# Fitting a helical minibinder to a YwpF-like protein

The chemical problem on this YwpF-like protein from Bacillaceae is a surface made mostly of strands, where hydrophobic side chains lie among acidic and basic ones. A binder has to cover the greasy parts without stripping water from charges that then have no partner.

Target sequence: MKTFKIAGFFVNECAQLHEIKLVDGLIINKEDEKRTWLIELFVSKDYEETFSDYQKREDELNVQVLISHPNNDPAIFTAEMRDMKILDNGINVLLEGKLQKMRNEYAKQVLGKLVKEGLEGNALIEAFNQSIQRRHNTPTVKEQN

Starting minibinder, 63 residues: MKSKELFEKLYNSPEVMDFVKRLAREGVTMKQFEAEVVKRYPGQDDMFHRAMWILFELYRMDQ

Modelled complex:
Amino acid sequence: MKTFKIAGFFVNECAQLHEIKLVDGLIINKEDEKRTWLIELFVSKDYEETFSDYQKREDELNVQVLISHPNNDPAIFTAEMRDMKILDNGINVLLEGKLQKMRNEYAKQVLGKLVKEGLEGNALIEAFNQSIQRRHNTPTVKEQN
Amino acid sequence: MKSKELFEKLYNSPEVMDFVKRLAREGVTMKQFEAEVVKRYPGQDDMFHRAMWILFELYRMDQ
């Protein structure tokens, strides 16, 4: 079992990334045969309706997690709500996640977003390269990627 | 102490893990688990309760 701090958390809805501002967060790789991850978020009470809705709908979420450091490549999960708990100073949220792929899925999501924005040809290529470079530089041998 | 360090400290405590595993095997609800934590470990802060909540969920997934 391996435990990591969360440096960023995003929900992808209709090819748009929506940042969830964290007070704190932990992500745990159980390293079990089912390849299960547990994602714990501590967020402000402003998010109560957002996560109550996710829990009520029981939909699978597409999420991106910056594990340990904000400059790492995003880890992309399918996640489902496990539970949420109101505390004095915020809300705890638990999600169960399955890791998809780190780099190929991130690049694919960026491309899909730009296509939905109506970009084509060289404009699409330029925006794609800028998005990949801005977030994590080249997706190759940066190594911690 | 940071939340990751506290979680790891509790995970490595045999007494804490015996408590968590027993309640997970009994199939108690999260609400029942929280009540038992308050009873067994009174006066703890939110960071402690967050760590205990994660530990219970980890072992409940295996039941």

All structures and outcomes here come from computation, and none from experiment. Each trial makes two substitutions in the working design, meaning the best one so far, and is judged against it. Substituted residues always belong to the binder.

## 1. Y11->L + L58->K

Y11 in helix 1 rests against target M1. L58 in helix 4 touches target M1, K30 and L38, with a backbone hydrogen bond to K30. The predicted effect on binding, judged against the working design, is a large reduction.

L11 still reaches M1, but K58 loses target K30, and binder E57 loses its salt bridge to target R82. A lysine may be a poor fit between hydrophobic groups and another lysine, though L11 could share the blame.

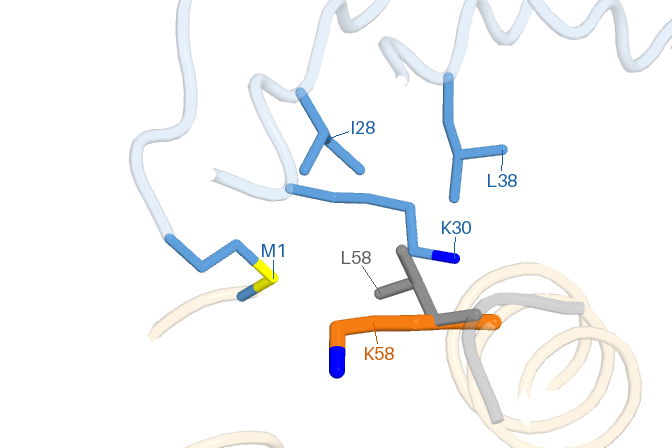
L58->K with the old side chain in gray, the new one in orange, and target M1, I28, K30 and L38 in blue. Here and below, any dashes link polar atoms that lie close in one sampled model; the text follows the consensus of the predictions, so the two can differ.

## 2. K2->D + F7->D

K2 is a loop residue with no steady target contact, while F7 in helix 1 nestles among target M1, T3, L26 and I28. Honestly, this mutant looks like a big step backward in predicted binding.

The variant cannot be placed confidently on the target. I suspect the cost of burying a carboxylate in a largely hydrophobic patch.

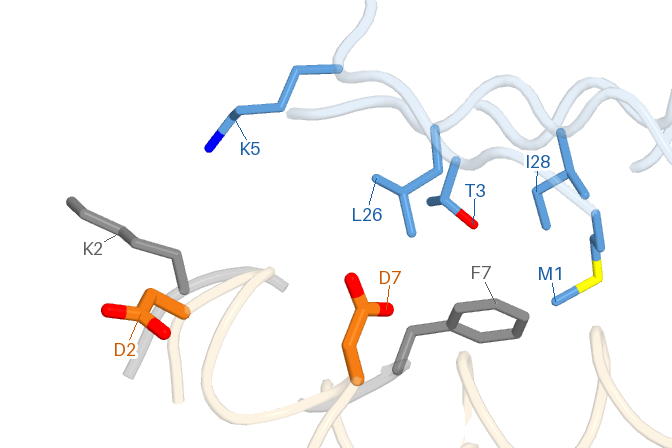
K2->D + F7->D laid onto the earlier design's pose, with target M1, T3, K5, L26 and I28.

## 3. I54->R + L58->Y

In helix 4, I54 lies against target E40, and L58 against target M1, K30 and L38. My guess from the prediction is that this pair greatly weakens binding.

R54 forms a salt bridge with E40 and reaches target L26 and I28, while Y58 trades L38 for I28. Binder S3, F7 and R50 each lose a contact, so the larger side chains may disturb the surrounding fit.

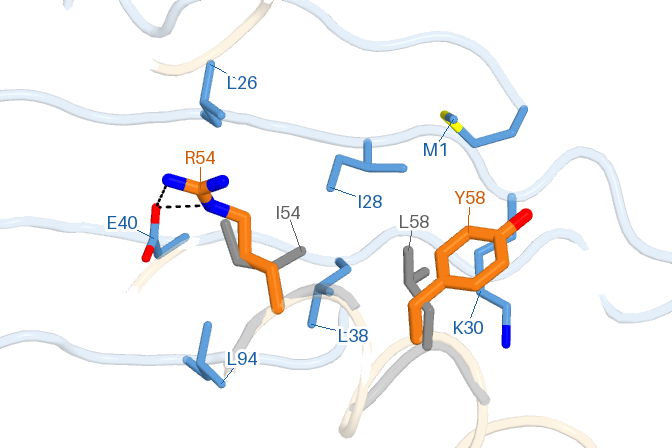
I54->R + L58->Y beside target M1, L26, I28, K30, L38 and E40.

## 4. M30->R + E57->Y

M30 in helix 3 only grazes target D83. E57 in helix 4 pairs with target R82 and touches L94. Flag on this pair: possible affinity gain, as predicted.

R30 makes a salt bridge to target D83 and contacts K85. Y57 covers target L38, R82 and L94 and hydrogen-bonds to R82, while binder D46 gains contacts with target F42 and D88. Either the new charge pair or the broader packing could explain the gain. Both substitutions enter the working design.

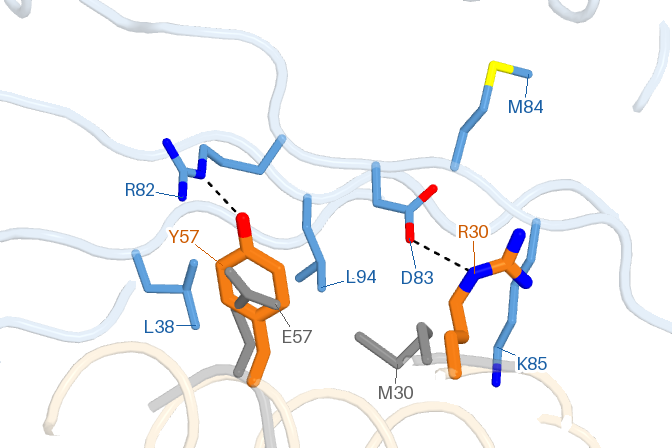
M30->R + E57->Y beside target L38, R82, D83, K85 and L94.

## 5. R50->G + D62->A

R50 in helix 4 forms salt bridges with target D24 and E40 and lies against F42 and N92. D62, further along that helix, pairs with target K30. In summary, the predicted direction for binding is sharply downward.

G50 and A62 hardly reach the target, and their salt bridges are gone. Lost charge pairing is the likely cause, and glycine may also loosen the helix.

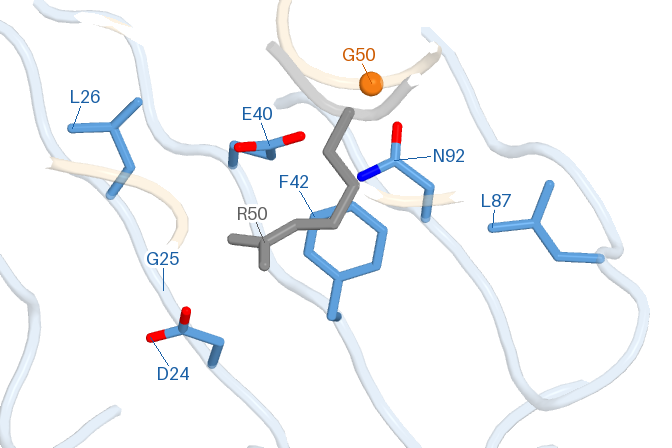
R50->G beside target D24, E40, F42 and N92.

## 6. F7->I + E8->T

F7 sits on target M1, T3, L26 and I28, and its neighbor E8 just brushes T3. The computed effect on binding, relative to the working design, is a large reduction.

I7 only skims target T3 and L26, and T8 has no steady contact. Hydrophobicity alone seems insufficient at position 7, where the ring's reach probably matters. Two adjacent beta-branched residues could also strain the helix.

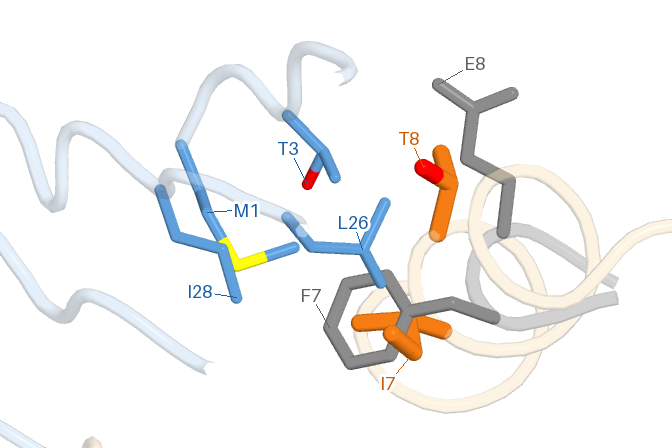
F7->I + E8->T beside target M1, T3, L26 and I28.

## 7. W53->M + Y57->M

W53 in helix 4 covers target D83, K85 and L94. Y57 contacts target L38 and L94 and hydrogen-bonds to R82. Honestly, the modelled mutant looks like a wash.

M53 makes only glancing contact, and M57 keeps the packing without the hydrogen bond. Neither ring appears essential, although added packing by binder E34 and L58 may compensate. The working design stays as it is.

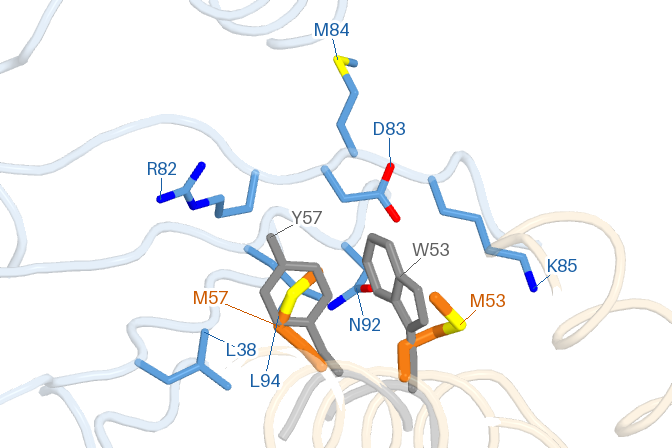
W53->M + Y57->M beside target L38, R82, D83, K85, N92 and L94.

## 8. W53->R + Y57->E

This trial replaces the tryptophan over target D83, K85 and L94, and returns the tyrosine beside target L38, R82 and L94 to glutamate. My guess, going by the computation, is that this strengthens binding.

R53 forms a salt bridge with target D83, hydrogen-bonds to N92 and still lies along K85 and L94. E57 pairs with target R82 again, while binder R30 gives up its bridge to D83. Arginine plausibly suits position 53 because its stem packs while its tip finds polar partners. Both substitutions are carried forward.

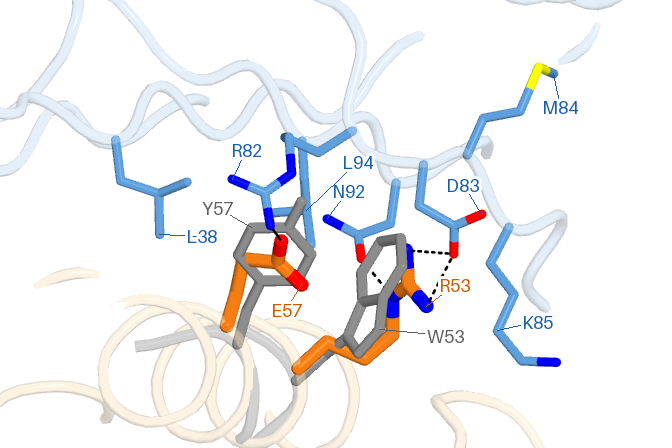
W53->R + Y57->E beside target L38, R82, D83, K85, N92 and L94.

## 9. K4->R + D46->Q

K4 in helix 1 runs along target T3, F4, K5 and L26. D46 in helix 4 touches target F42 and L87 and hydrogen-bonds to the loop at D88 and N89. Flag on these substitutions: possible loss of predicted affinity.

R4 keeps most of its packing and adds a hydrogen bond to the T3 backbone, but Q46 retains only L87. The lost loop hydrogen bonds may outweigh any relief from removing an acid near target D88.

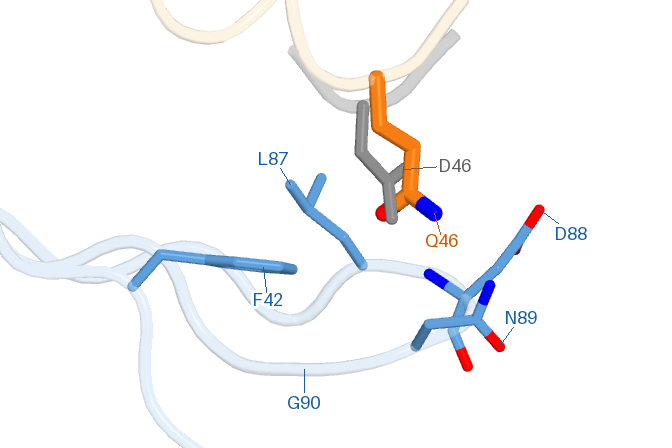
D46->Q beside target F42, L87, D88, N89 and G90.

## 10. K2->T + Y59->A

Neither K2 in the loop nor Y59 in helix 4 makes steady contact with the target. In summary, the direction of computed binding is upward.

T2 and A59 make no steady contact either, and binder E57 even loses its salt bridge to target R82. The contacts do not explain this gain. Both substitutions join the working design.

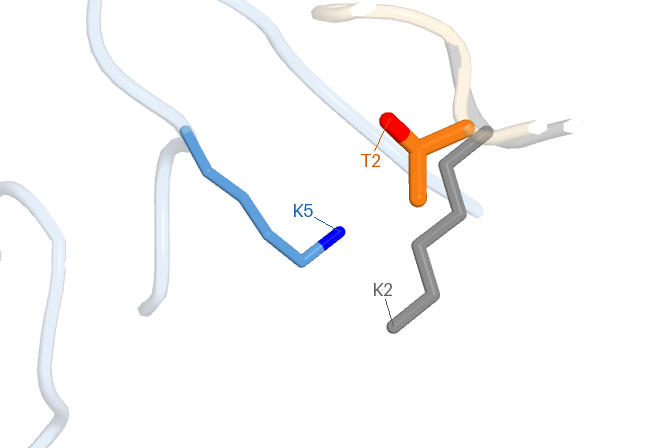
K2->T shown with target K5.

## 11. E34->Q + R53->K

E34 in helix 3 pairs with target K85. R53 pairs with target D83, hydrogen-bonds to N92 and touches K85 and L94. The expected effect on binding, against the working design, is a reduction.

Q34 scarcely reaches K85. K53 keeps the D83 bridge and L94 contact but loses N92 and K85. Lysine may lack the hydrogen-bonding spread of arginine, though the missing E34 salt bridge could also contribute.

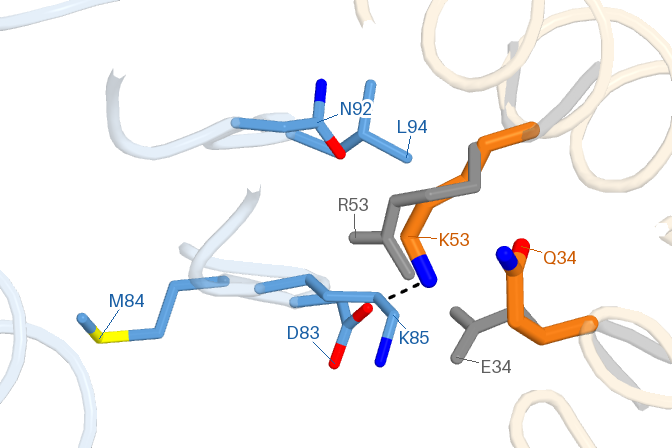
E34->Q + R53->K beside target D83, K85, N92 and L94.

## 12. R50->M + R53->H

Both arginines engage target acids, R50 with D24 and E40, and R53 with D83. Honestly, the prediction makes this mutant look like a major step backward.

M50 fits against target E40, F42, L87 and N92, and H53 hydrogen-bonds to target D83 and N92. Neither forms a salt bridge, which suggests that packing and hydrogen bonds cannot make up for losing both charges.

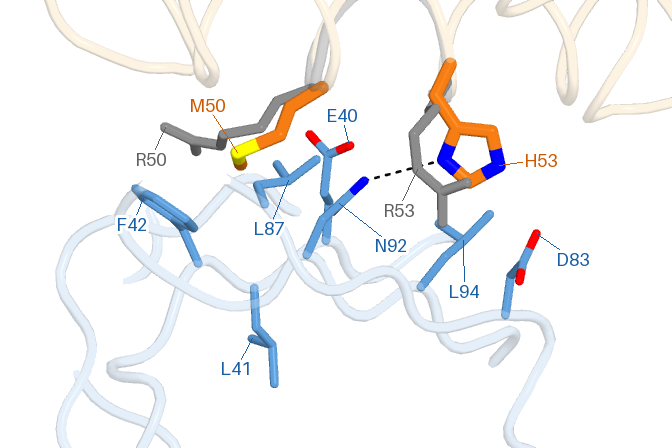
R50->M + R53->H beside target E40, F42, D83, L87, N92 and L94.

## 13. F7->N + E57->K

F7 occupies the patch of target M1, T3, L26 and I28, while E57 leans on target L38 and L94. My guess from the modelling is that this pair weakens binding severely.

No reliable binding arrangement emerges. Asparagine probably leaves the hydrophobic patch poorly covered, and K57 may be repelled by target R82.

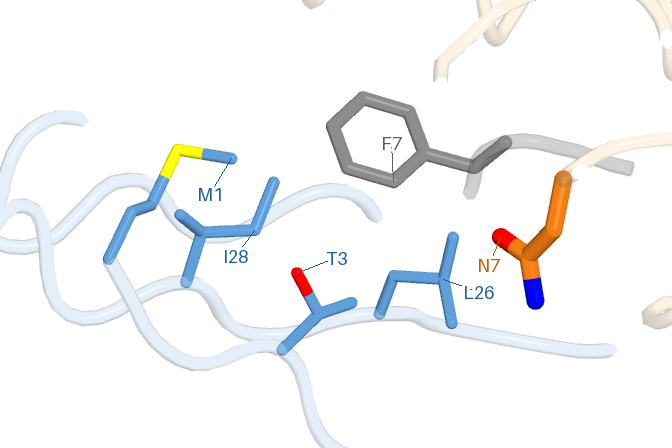
F7->N laid onto the earlier design's pose, with target M1, T3, L26 and I28.

## 14. E8->S + R50->Q

E8 has only a marginal contact with target T3, whereas R50 bridges target D24 and E40 and touches F42 and N92. Flag on this variant: possible affinity loss, predicted to be large.

S8 has no steady contact. Q50 hydrogen-bonds to E40 and touches N92 but forms no salt bridge, and binder D46 loses part of its hold. As with glycine and methionine, a neutral residue at position 50 seems to leave the two acids poorly served.

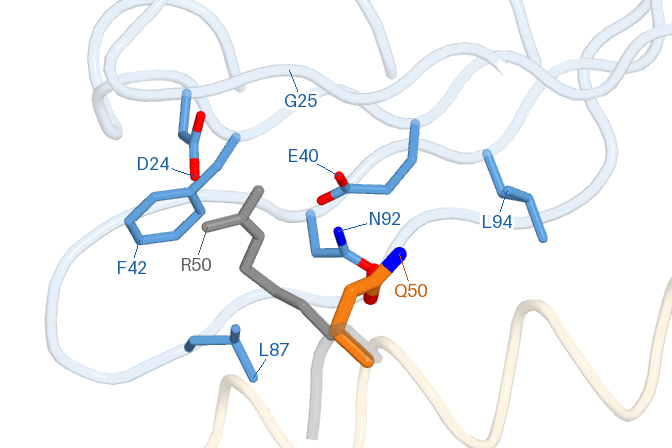
R50->Q beside target D24, E40, F42 and N92.

## 15. S3->A + R30->G

S3 in helix 1 hydrogen-bonds to target D24. R30 touches target D83 and hydrogen-bonds to the R82 backbone. In summary, predicted binding moves in neither direction.

A3 settles against target L26, G30 has no steady contact, and binder H49 picks up target L87. R30 may be dispensable with R53 already serving D83. The pair is not kept.

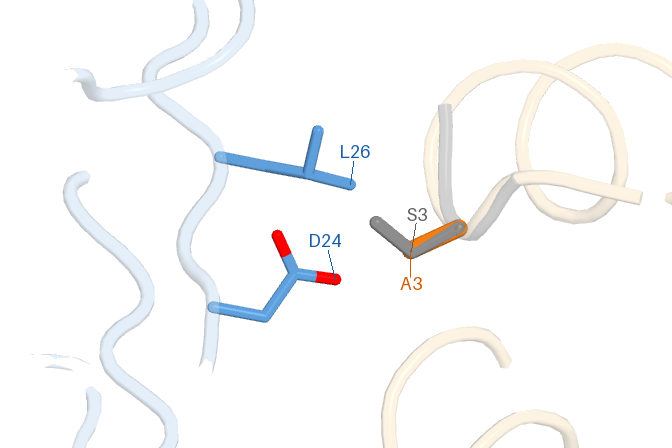
S3->A beside target D24 and L26.

## 16. Y11->K + M61->Q

Y11 touches target M1, and M61 in helix 4 contacts target K30, T36 and E96. The modelled effect on binding, judged against the working design, is neutral.

K11 still lies against M1, and Q61 hydrogen-bonds to K30 and E96. Polar contacts apparently stand in for packing at position 61. The working design is unchanged.

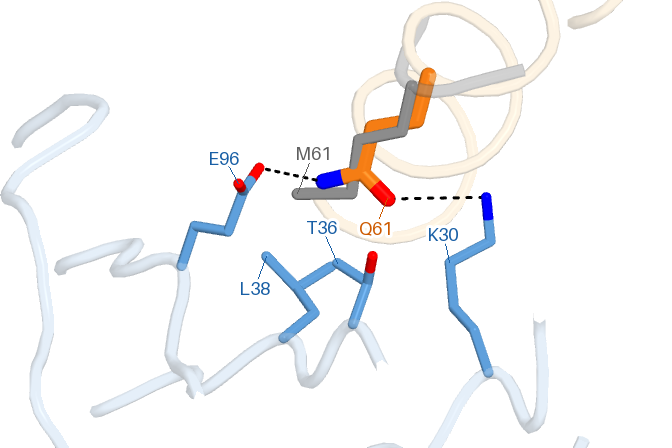
M61->Q beside target K30, T36, L38 and E96.

## 17. E34->D + E57->L

E34 forms a salt bridge with target K85, and E57 rests on target L38 and L94. Honestly, this mutant looks like a wash for predicted binding.

D34 preserves the bridge, and L57 contacts target L38, R82 and L94. Packing at position 57 seems to work without a negative charge. Neither substitution is carried forward.

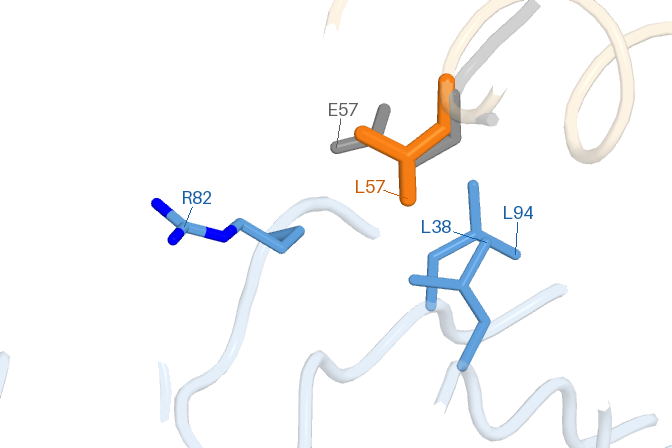
E57->L beside target L38, R82 and L94.

## 18. S3->L + E34->Y

S3 supplies a hydrogen bond to target D24, and E34 a salt bridge to target K85. My guess from the prediction is that this pair leaves binding about unchanged.

L3 lies against target L26 and Y34 against K85, so new packing may offset the lost polar contacts. The working design stays.

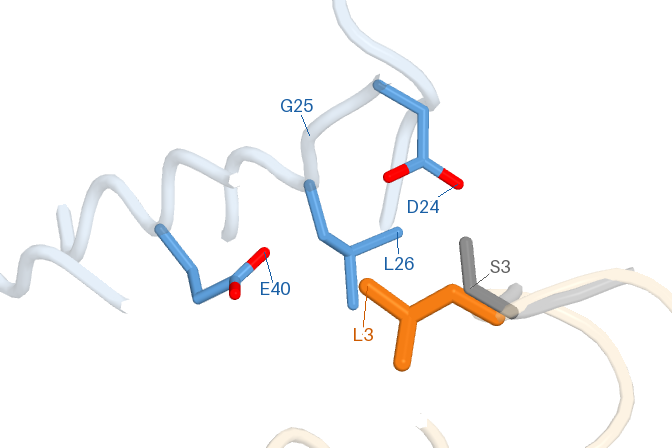
S3->L beside target D24, G25, L26 and E40.

## What this target wants from a binder

The best design overall comes from trial 10 and is predicted to bind far better than the start. It carries K2->T + M30->R + W53->R + Y59->A, with position 57 back at glutamate.

Final sequence: MTSKELFEKLYNSPEVMDFVKRLAREGVTRKQFEAEVVKRYPGQDDMFHRAMRILFELARMDQ

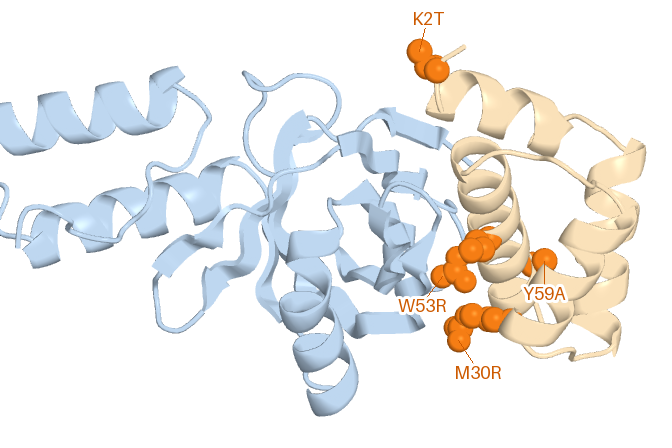
The whole final complex, with the target in pale blue, the binder in pale orange, and side chains that differ from the start as orange spheres.

Because substitutions come in pairs, preferences at single positions are inferences. The predictions most consistently favor phenylalanine at binder position 7, covering target M1, T3, L26 and I28, and arginine at 50, spanning target D24 and E40. Every variant that replaces either fares far worse.

They also favor arginine at 53 for target D83 and N92, aspartate at 46 for the target loop at D88 and N89, and aliphatic side chains at 54 and 58. Position 57 accepts glutamate, tyrosine, methionine or leucine over target L38 and L94. Position 34 appears to do best when it keeps hold of target K85, by charge or by packing. Positions 3, 11, 30 and 61 each tolerate some change, and T2 with A59 is favored for reasons the contacts do not show.

The predictions argue against polar or smaller side chains at 7, neutral ones at 50, and bulky or positive ones around 54 and 58. They also give no reason to chase a new salt bridge at the expense of the surrounding fit.